Side-chain swaps in a nanobody directed at a bacterial DUF1330 protein

The site on this bacterial DUF1330 domain-containing protein poses a problem of mixed chemistry. Aliphatic and aromatic side chains from its helices and strands lie close to charged and polar ones, so a binder must cover nonpolar surface without stranding groups that need water or a hydrogen-bond partner. The binder is a 121-residue nanobody. All structures and binding outcomes described here come from computational prediction, not from measurement.

Target sequence: MAAYIIFDVEVTKPEMADDYLKLANESLTPFQSKTIVHGGVVEVLEGDWEPERVVVVEFESMEQARQWYMSPAYTKAKDILRRAASCNVILIEGV

Starting nanobody: QVQLVESGGGLVQAGGSLRLSCTASGYTLGISIMAWYRQAPGKERELVAAITSGGSTDYADSVKGRFTISRDNTKNTVSLQMDSLKPEDTAVYYCNAVLENPMFGTTSDFWGQGTQVTVSS

The predicted pose of the binder on its target:
Amino acid sequence: MAAYIIFDVEVTKPEMADDYLKLANESLTPFQSKTIVHGGVVEVLEGDWEPERVVVVEFESMEQARQWYMSPAYTKAKDILRRAASCNVILIEGV
Amino acid sequence: QVQLVESGGGLVQAGGSLRLSCTASGYTLGISIMAWYRQAPGKERELVAAITSGGSTDYADSVKGRFTISRDNTKNTVSLQMDSLKPEDTAVYYCNAVLENPMFGTTSDFWGQGTQVTVSS
């Protein structure tokens, strides 16, 4: 079953963008993943949730998604992201 | 973090054909657009053709119907088939790749060293 990691991101230090991208992309190399939402335009249809930027990454399974998210390689990128943005991140099983 | 290597340039007679190739290496999963630009002596660099990862293409008016861009996402290779070449197509052709940063909403451009195409009359 596919799995999805969803990032709800508000960037506060845009100058850290390249440092994050390099490490995040390197961390994904051993995994089968696909970014399926690339921070496209968000239209709020109802409710109080008003995300600025949403990124969705698809993985082959919940276990693959967890292994990536918890990997030492992504953890280096994650540390940069935590300093550069306010994030809410969830992992969801798909069909 | 992306390296681009071009090949396929050279000397060709007017009316002839040439095929350029460019291979991306390094981290390539985030490449959204690959393109060919060209620069003739004394002129500014101009877009020749571009292709998205989904296969959508765009061409400069001066090359429509004569040039065809194609992309192999598994090999991270972009090619430019150039037919019915004219002397005014003489230029250095550069490969370009656009790498997306979806988390920050930015992009980064990468460029090859360029390959010379010379079309003799």
């Amino acid at each position: 079953m596919a799995a999805y990691i969803i990032f709800d991101v508000e960037v506060t230090k845009p100058e850290m963008a390249d440092d994050y991208l390099k490490l995040a992309n390197e961390s994904l190399t051993p995994f089968q993943s696909k970014t399926i939402v690339h921070g496209g335009v968000v239209e709020v249809l109802e409710g109080d949730w008003e995300p600025e930027r949403v990124v969705v990454v698809e993985f082959e399974s919940m276990e693959q998604a967890r292994q990536w998210y918890m990997s030492p390689a992504y953890t280096k990128a994650k540390d940069i992201l935590r300093r550069a943005a306010s994030c809410n991140v969830i992992l969801i099983e798909g069909v | 973090q992306v390296q681009l290597v071009e090949s396929g340039g050279g000397l060709v007679q007017a009316g002839g054909s040439l095929r350029l190739s460019c291979t991306a290496s390094g981290y390539t999963l985030g490449i959204s657009i690959m393109a060919w630009y060209r620069q003739a002596p004394g002129k500014e660099r101009e877009l020749v053709a571009a292709i998205t990862s989904g296969g959508s293409t765009d061409y400069a008016d001066s090359v429509k119907g004569r040039f065809t861009i194609s992309r192999d996402n598994t090999k991270n290779t972009v090619s430019l088939q150039m037919d019915s070449l004219k002397p005014e197509d003489t230029a250095v052709y550069y490969c370009n790749a656009v790498l997306e940063n979806p988390m920050f909403g930015t992009t980064s451009d990468f460029w090859g060293q360029g390959t010379q195409v010379t079309v003799s009359s």

Residues are numbered sequentially along each chain, not by an antibody scheme. At the start, the nanobody's CDR3 loop makes most of the contacts, while Y27 in CDR1 rests on target N25 and framework Q1 on target K22. Each round applies one or more swaps to the template, meaning the best design so far, and is judged against it. Every swap is in the binder.

In round 1, it would seem that S108→M in CDR3 leaves predicted affinity higher. Serine only grazes target D18, whereas methionine packs against both D18 and K22 on the target helix. The longer, flexible side chain probably helps by reaching the nonpolar stems of these charged residues. M108 enters the template.

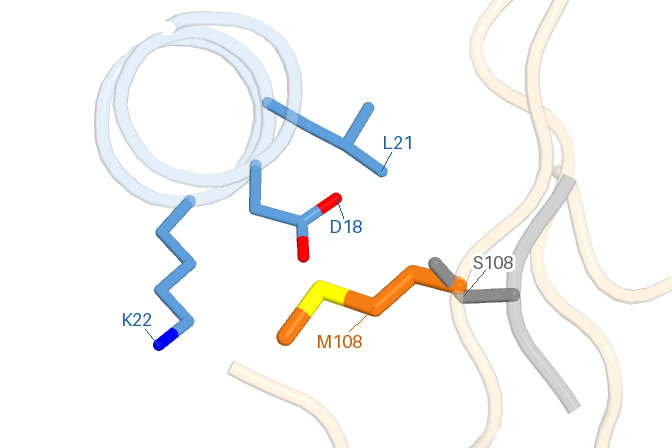
S108→M beside target D18, L21 and K22, with the old side chain gray, the new one orange and target residues blue. The close-ups each come from a single predicted structure, whose polar contacts are dashed; the text follows the consensus of the predictions, so the two can differ.

In round 2, the model suggests that E100→F with P102→E, both in CDR3, leaves affinity lower than before. Position 100 only brushes target L21 and H38 in this template, and phenylalanine does no more. E102 keeps proline's contacts with target H38, V55 and R53, adding packing on T35 and a hydrogen bond to H38. These contacts do not explain the decline, though losing proline's rigidity could contribute. Neither swap is kept.

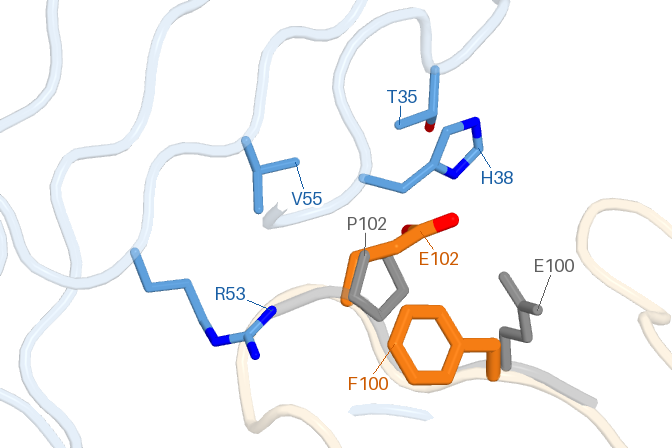
E100→F and P102→E with target T35, H38, R53 and V55.

Round 3 evaluates F104→Y in CDR3, and the predicted call is strongly unfavorable. F104 sits in a largely nonpolar pocket formed by target V11, P14, M16, A17, Y20, L81 and A84. With tyrosine, the model cannot place the binder reliably. The only addition is a hydroxyl, which suggests that the pocket lacks either room or a polar partner for it. The template keeps F104.

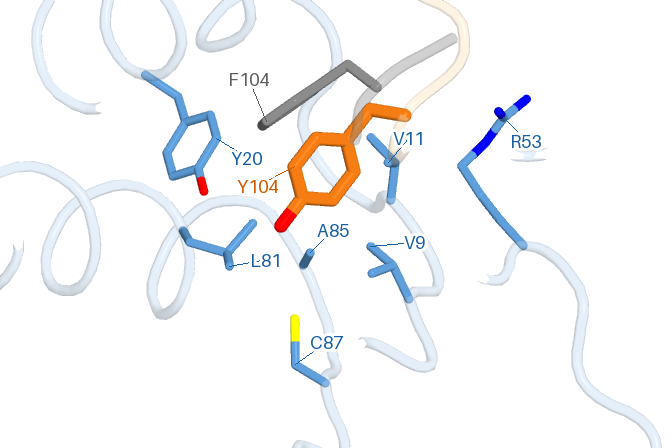
F104→Y laid onto the earlier design's pose, with target V9, V11, Y20, R53, L81, A85 and C87.

In round 4, the computed effect of Y27→I with L29→N, both in CDR1, is positive. Isoleucine gives up most of tyrosine's packing on target N25, while position 29 trades a faint touch on target S33 for a hydrogen bond to T35. Binder G26 and T28 gain hydrogen bonds to target N25, although binder L99 loses its packing on target L21. The loop appears to settle differently against the helix, but this round cannot separate the swaps. Both join the template.

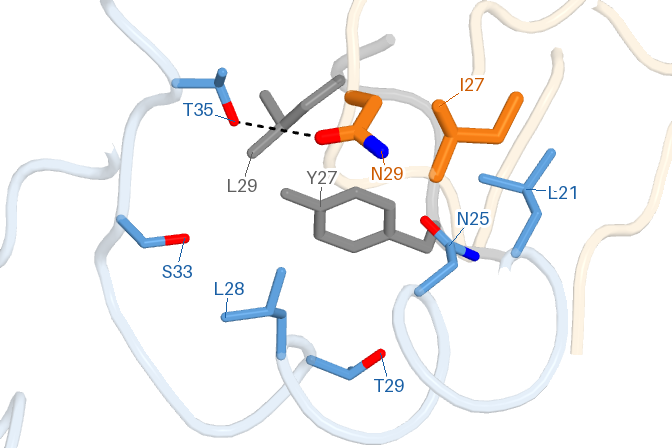
Y27→I and L29→N with target L21, N25, L28, T29, S33 and T35.

If the binder is edited by N29→S and F104→L, as in round 5, it is predicted to bind much less strongly. No dependable pose emerges. Serine may be too short to keep asparagine's hydrogen bond to target T35, and leucine offers the nonpolar pocket less surface than a phenyl ring does. Either could contribute, and both are discarded.

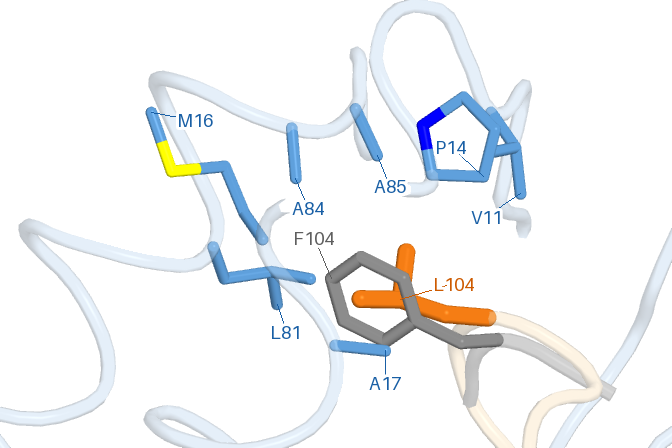
F104→L with target V11, P14, M16, A17, L81, A84 and A85.

Round 6 looks at D58→N with M108→R, and the predicted call is sharply reduced binding. D58, in CDR2, has no consistent contact with the target, while M108 now lies across target D18, L21 and K22. The variant has no trustworthy pose. Placing a positive charge beside L21 and K22 is the more obvious liability, but an indirect effect from position 58 cannot be excluded. The template is unchanged.

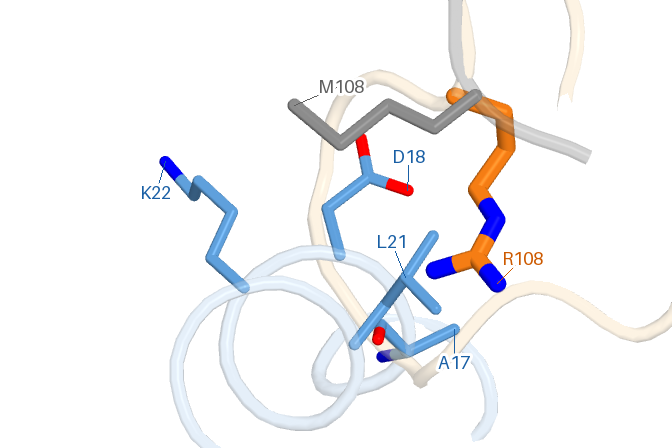
M108→R laid onto the earlier design's pose, with target A17, D18, L21 and K22.

In round 7, it would seem that F104→N leaves predicted affinity far lower. The ring's packing against target V11, Y20, L81 and their neighbors gives way to an uncertain placement of the whole binder. A small polar amide probably underfills the pocket and is costly to remove from water. The swap is dropped.

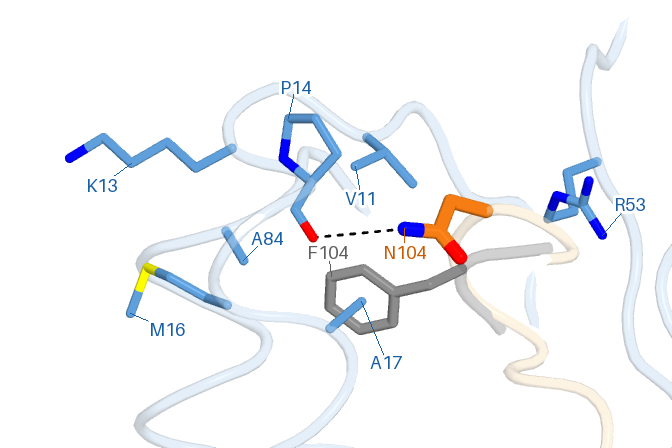
F104→N with target V11, K13, P14, M16, A17, R53 and A84.

In round 8, the model suggests that G105→V in CDR3 leaves affinity much lower than before. Glycine makes only glancing contact with target R53, and the valine variant cannot be positioned with confidence. So faint a contact does not account for the loss. Glycine may allow a backbone turn next to F104 that a branched residue resists, or there may be no space for a side chain. G105 stays.

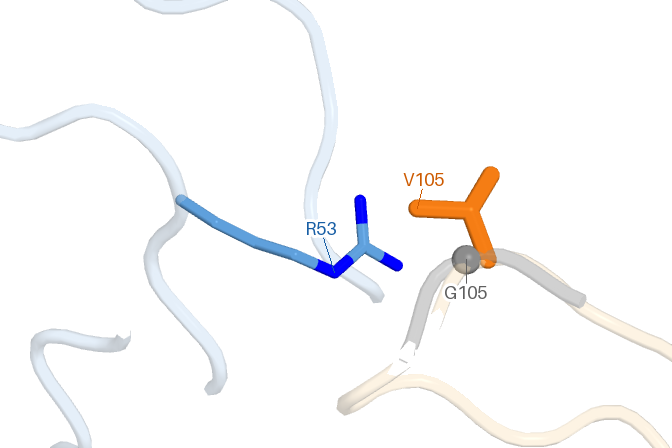
G105→V with target R53.

Round 9 evaluates N29→L, and the predicted call is favorable. The hydrogen bond to target T35 is replaced by packing on target L21 and N25, suggesting that covering the helix is worth more here than that polar link. This restores the original leucine, which earlier only skimmed target S33. The design now differs from the round 1 template by Y27→I alone, so isoleucine appears to help, perhaps by letting the loop sit where leucine can reach the helix. L29 is carried forward.

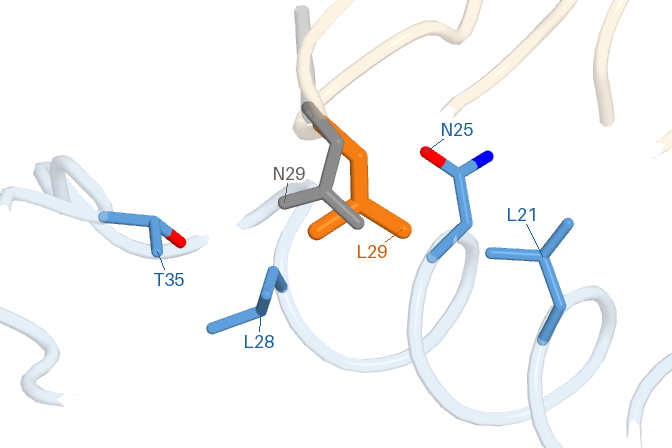
N29→L with target L21, N25, L28 and T35.

In round 10, the computed effect of E100→I with T106→V, both in CDR3, is strongly negative. In this template E100 hydrogen-bonds to target H38 and T106 rests on target A17, but the variant yields no reliable complex. Isoleucine cannot make that hydrogen bond, and valine keeps threonine's shape without its hydroxyl. Which change matters more is unresolved, and neither is retained.

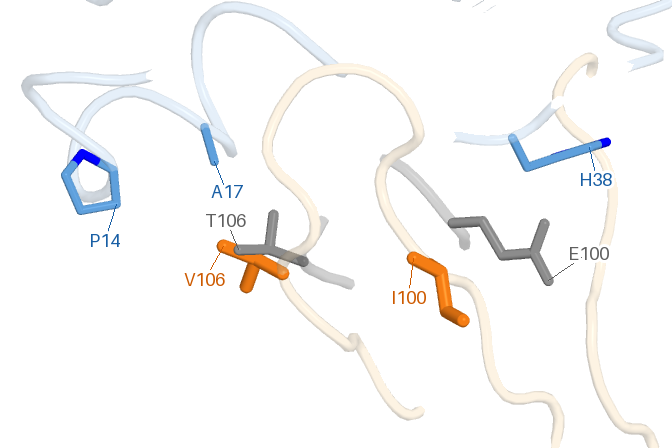
E100→I and T106→V with target P14, A17 and H38.

With P102→S and M108→F in round 11, the binder is expected to bind far less strongly. In the template, P102 packs on target H38 and V55 and its backbone hydrogen-bonds to R53, while M108 follows the helix. The variant's position is too uncertain to assign contacts. Serine may loosen the loop, and a rigid ring may fit the helix less well than methionine does. The pair is set aside.

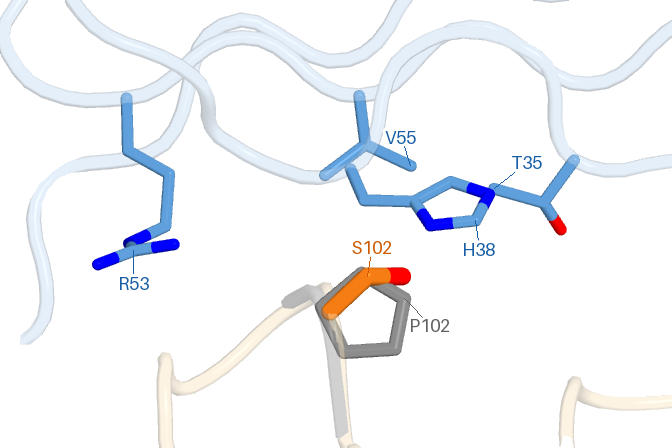
P102→S with target T35, H38, R53 and V55.

Round 12 looks at P102→G with M108→R, and the predicted call is greatly reduced binding. G102 makes backbone hydrogen bonds to target H38 and R53 but loses proline's packing on H38 and V55. R108 forms a salt bridge with target D18 in place of methionine's broader packing, and binder E100 loses its hydrogen bond to H38. The new polar links apparently fail to repay what is lost, though the cost cannot be divided between the swaps. The template stands.

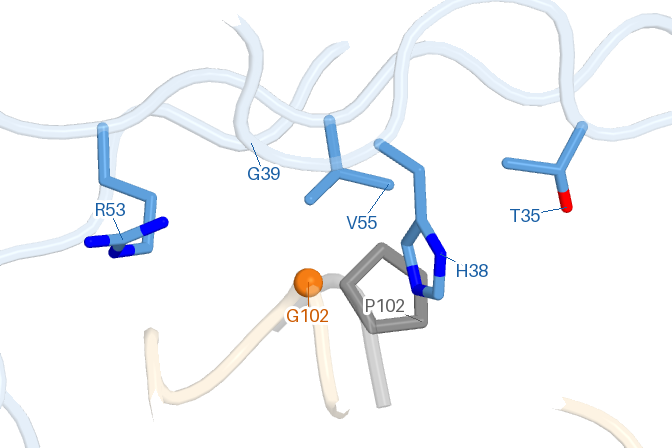
P102→G with target T35, H38, G39, R53 and V55.

In round 13, it would seem that M108→S leaves predicted affinity lower. Serine hydrogen-bonds to target D18 but gives up the packing across D18, L21 and K22. This single swap reverses round 1 in a later template and supports the same inference, that covering the helix here is worth more than an exposed hydrogen bond. M108 remains.

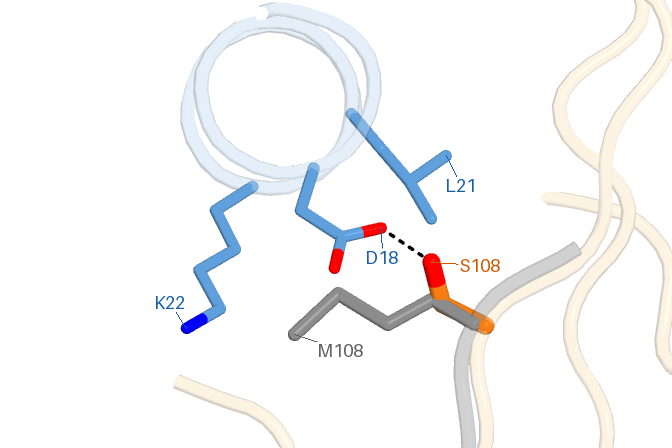
M108→S with target D18, L21 and K22.

In round 14, the model suggests that F104→G with M108→D leaves affinity far lower than before. No credible pose is found. Glycine removes the ring that fills the pocket by target V11, Y20 and L81, and aspartate replaces methionine's packing with a negative charge near target D18. Both changes are plausible causes, and neither is adopted.

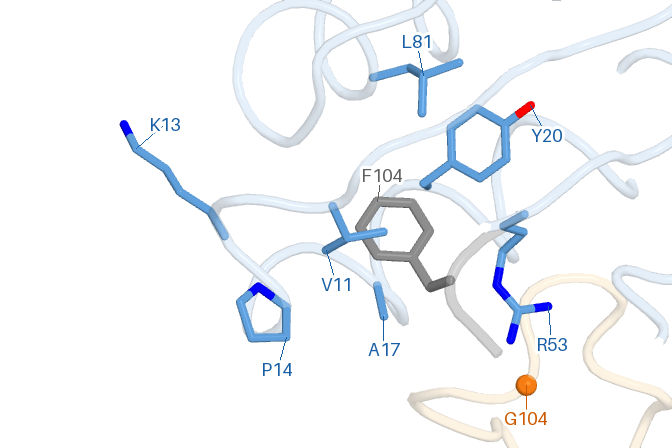
F104→G laid onto the earlier design's pose, with target V11, K13, P14, A17, Y20, R53 and L81.

Round 15 evaluates N101→D with P102→G in CDR3, and the predicted call is strongly unfavorable. N101 hydrogen-bonds to the backbone of target A17 and packs on L21, while P102 lies against target H38 and V55. The variant has no well-defined placement. Aspartate cannot donate a side-chain hydrogen bond to a backbone carbonyl, and glycine frees a backbone that proline restrains, so either might unsettle the loop. The template keeps both residues.

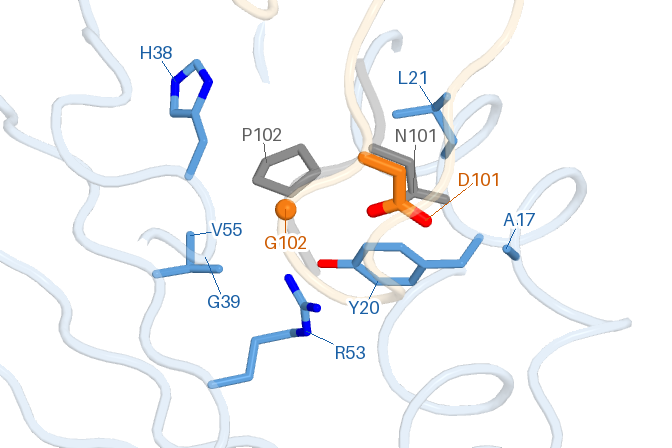
N101→D and P102→G with target A17, Y20, L21, H38, G39, R53 and V55.

In round 16, the computed effect of T28→A with G30→L, both in CDR1, is positive. Alanine loses threonine's side-chain hydrogen bonding to target N25 but keeps the backbone bond and the packing on target L28 and T29. L30 packs on target H38, where glycine had no stable contact. Binder L29 shifts from target L21 to target L28 and gains a backbone hydrogen bond to N25, binder L99 regains target L21, and binder E100 loses its bond to H38. Broader nonpolar contact may explain the gain, although neither swap is tested alone. Both enter the template.

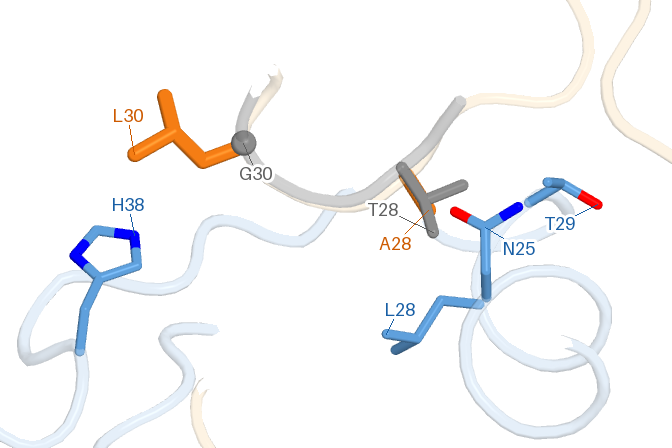
T28→A and G30→L with target N25, L28, T29 and H38.

If the binder is edited by P102→I and M103→F in CDR3, as in round 17, it is predicted to bind much less strongly. I102 keeps proline's contacts and adds target T35. F103 still packs on target F7, Y20 and V55 but loses V9 and L81, which methionine reaches. A flexible chain may enter this recess better than a ring, though the loss of proline could also be responsible. Neither swap is kept.

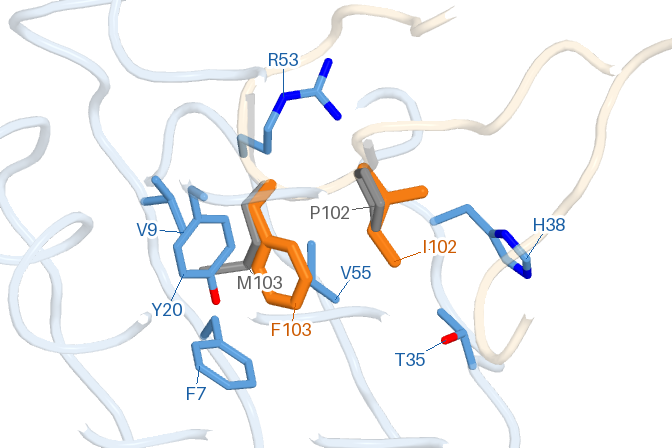
P102→I and M103→F with target F7, V9, Y20, T35, H38, R53 and V55.

Round 18 looks at F104→L alone, and the predicted call is sharply reduced binding. Leucine still packs on target V11, A17, Y20 and A84 but no longer on P14, M16 or L81, and binder L99 loses its packing on target N25. Nonpolar character alone is apparently insufficient, and the pocket seems to need the size and flat shape of the phenyl ring. This swap could also account for the result of round 5. F104 stays.

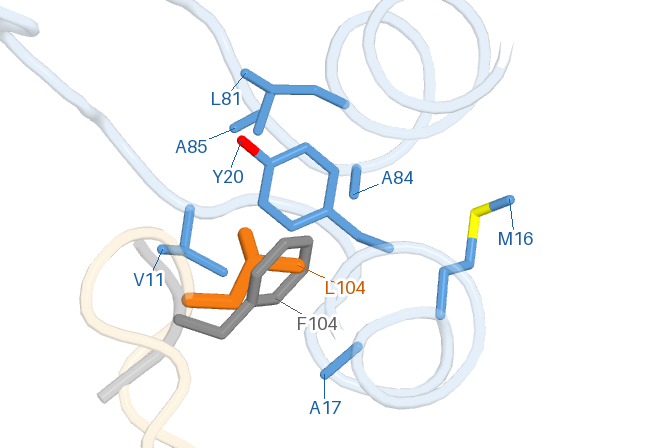
F104→L with target V11, M16, A17, Y20, L81, A84 and A85.

In round 19, it would seem that N101→G leaves predicted affinity far lower. The hydrogen bond to the backbone of target A17 and the packing on L21 give way to faint touches on L21 and H38. Binder P102 picks up target T35, but binder F104 loses target M16 and binder M108 loses target L21 and K22. These wider losses suggest that asparagine helps hold CDR3 in register with the helix. The swap is not carried forward.

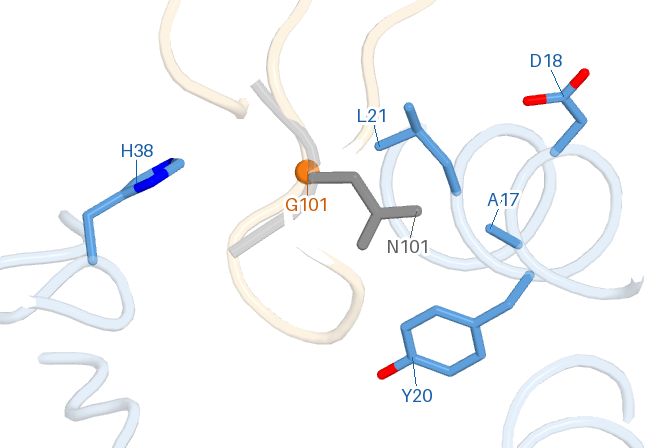
N101→G with target A17, D18, Y20, L21 and H38.

The best design overall is the template from round 16, which carries Y27→I, T28→A, G30→L and S108→M. It is predicted to bind far better than the starting nanobody, and its interface is modelled with confidence.

Final nanobody: QVQLVESGGGLVQAGGSLRLSCTASGIALLISIMAWYRQAPGKERELVAAITSGGSTDYADSVKGRFTISRDNTKNTVSLQMDSLKPEDTAVYYCNAVLENPMFGTTMDFWGQGTQVTVSS

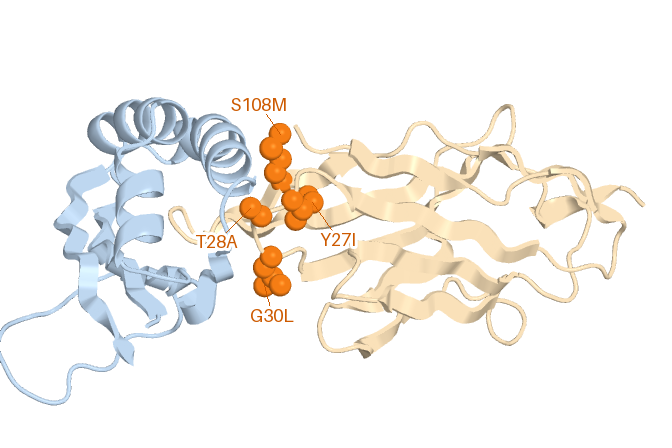
The whole final complex, with the target pale blue, the binder pale orange and the side chains that differ from the start as orange spheres.

For this target, the predictions favor a closely fitted nonpolar core in CDR3. Binder position 104 calls for phenylalanine in the pocket around target V11, Y20 and L81, with M103 beside it reaching target F7, V9 and V55. Asparagine at 101 ties the loop to the backbone of target A17, glycine at 105 probably permits its shape, and methionine at 108 covers target D18, L21 and K22. P102, against target H38 and V55, is also worth keeping, although it and M103 are only ever replaced alongside other swaps.

In CDR1, the predictions favor isoleucine at 27, leucine at 29, and the pairing of alanine at 28 with leucine at 30. Together these accompany backbone hydrogen bonds to target N25 and packing on target L28, T29 and H38. The models disfavor a smaller or more polar residue at 104, removing the side chain at 101, adding a branched one at 105, and trading the packing at 29 or 108 for a lone hydrogen bond.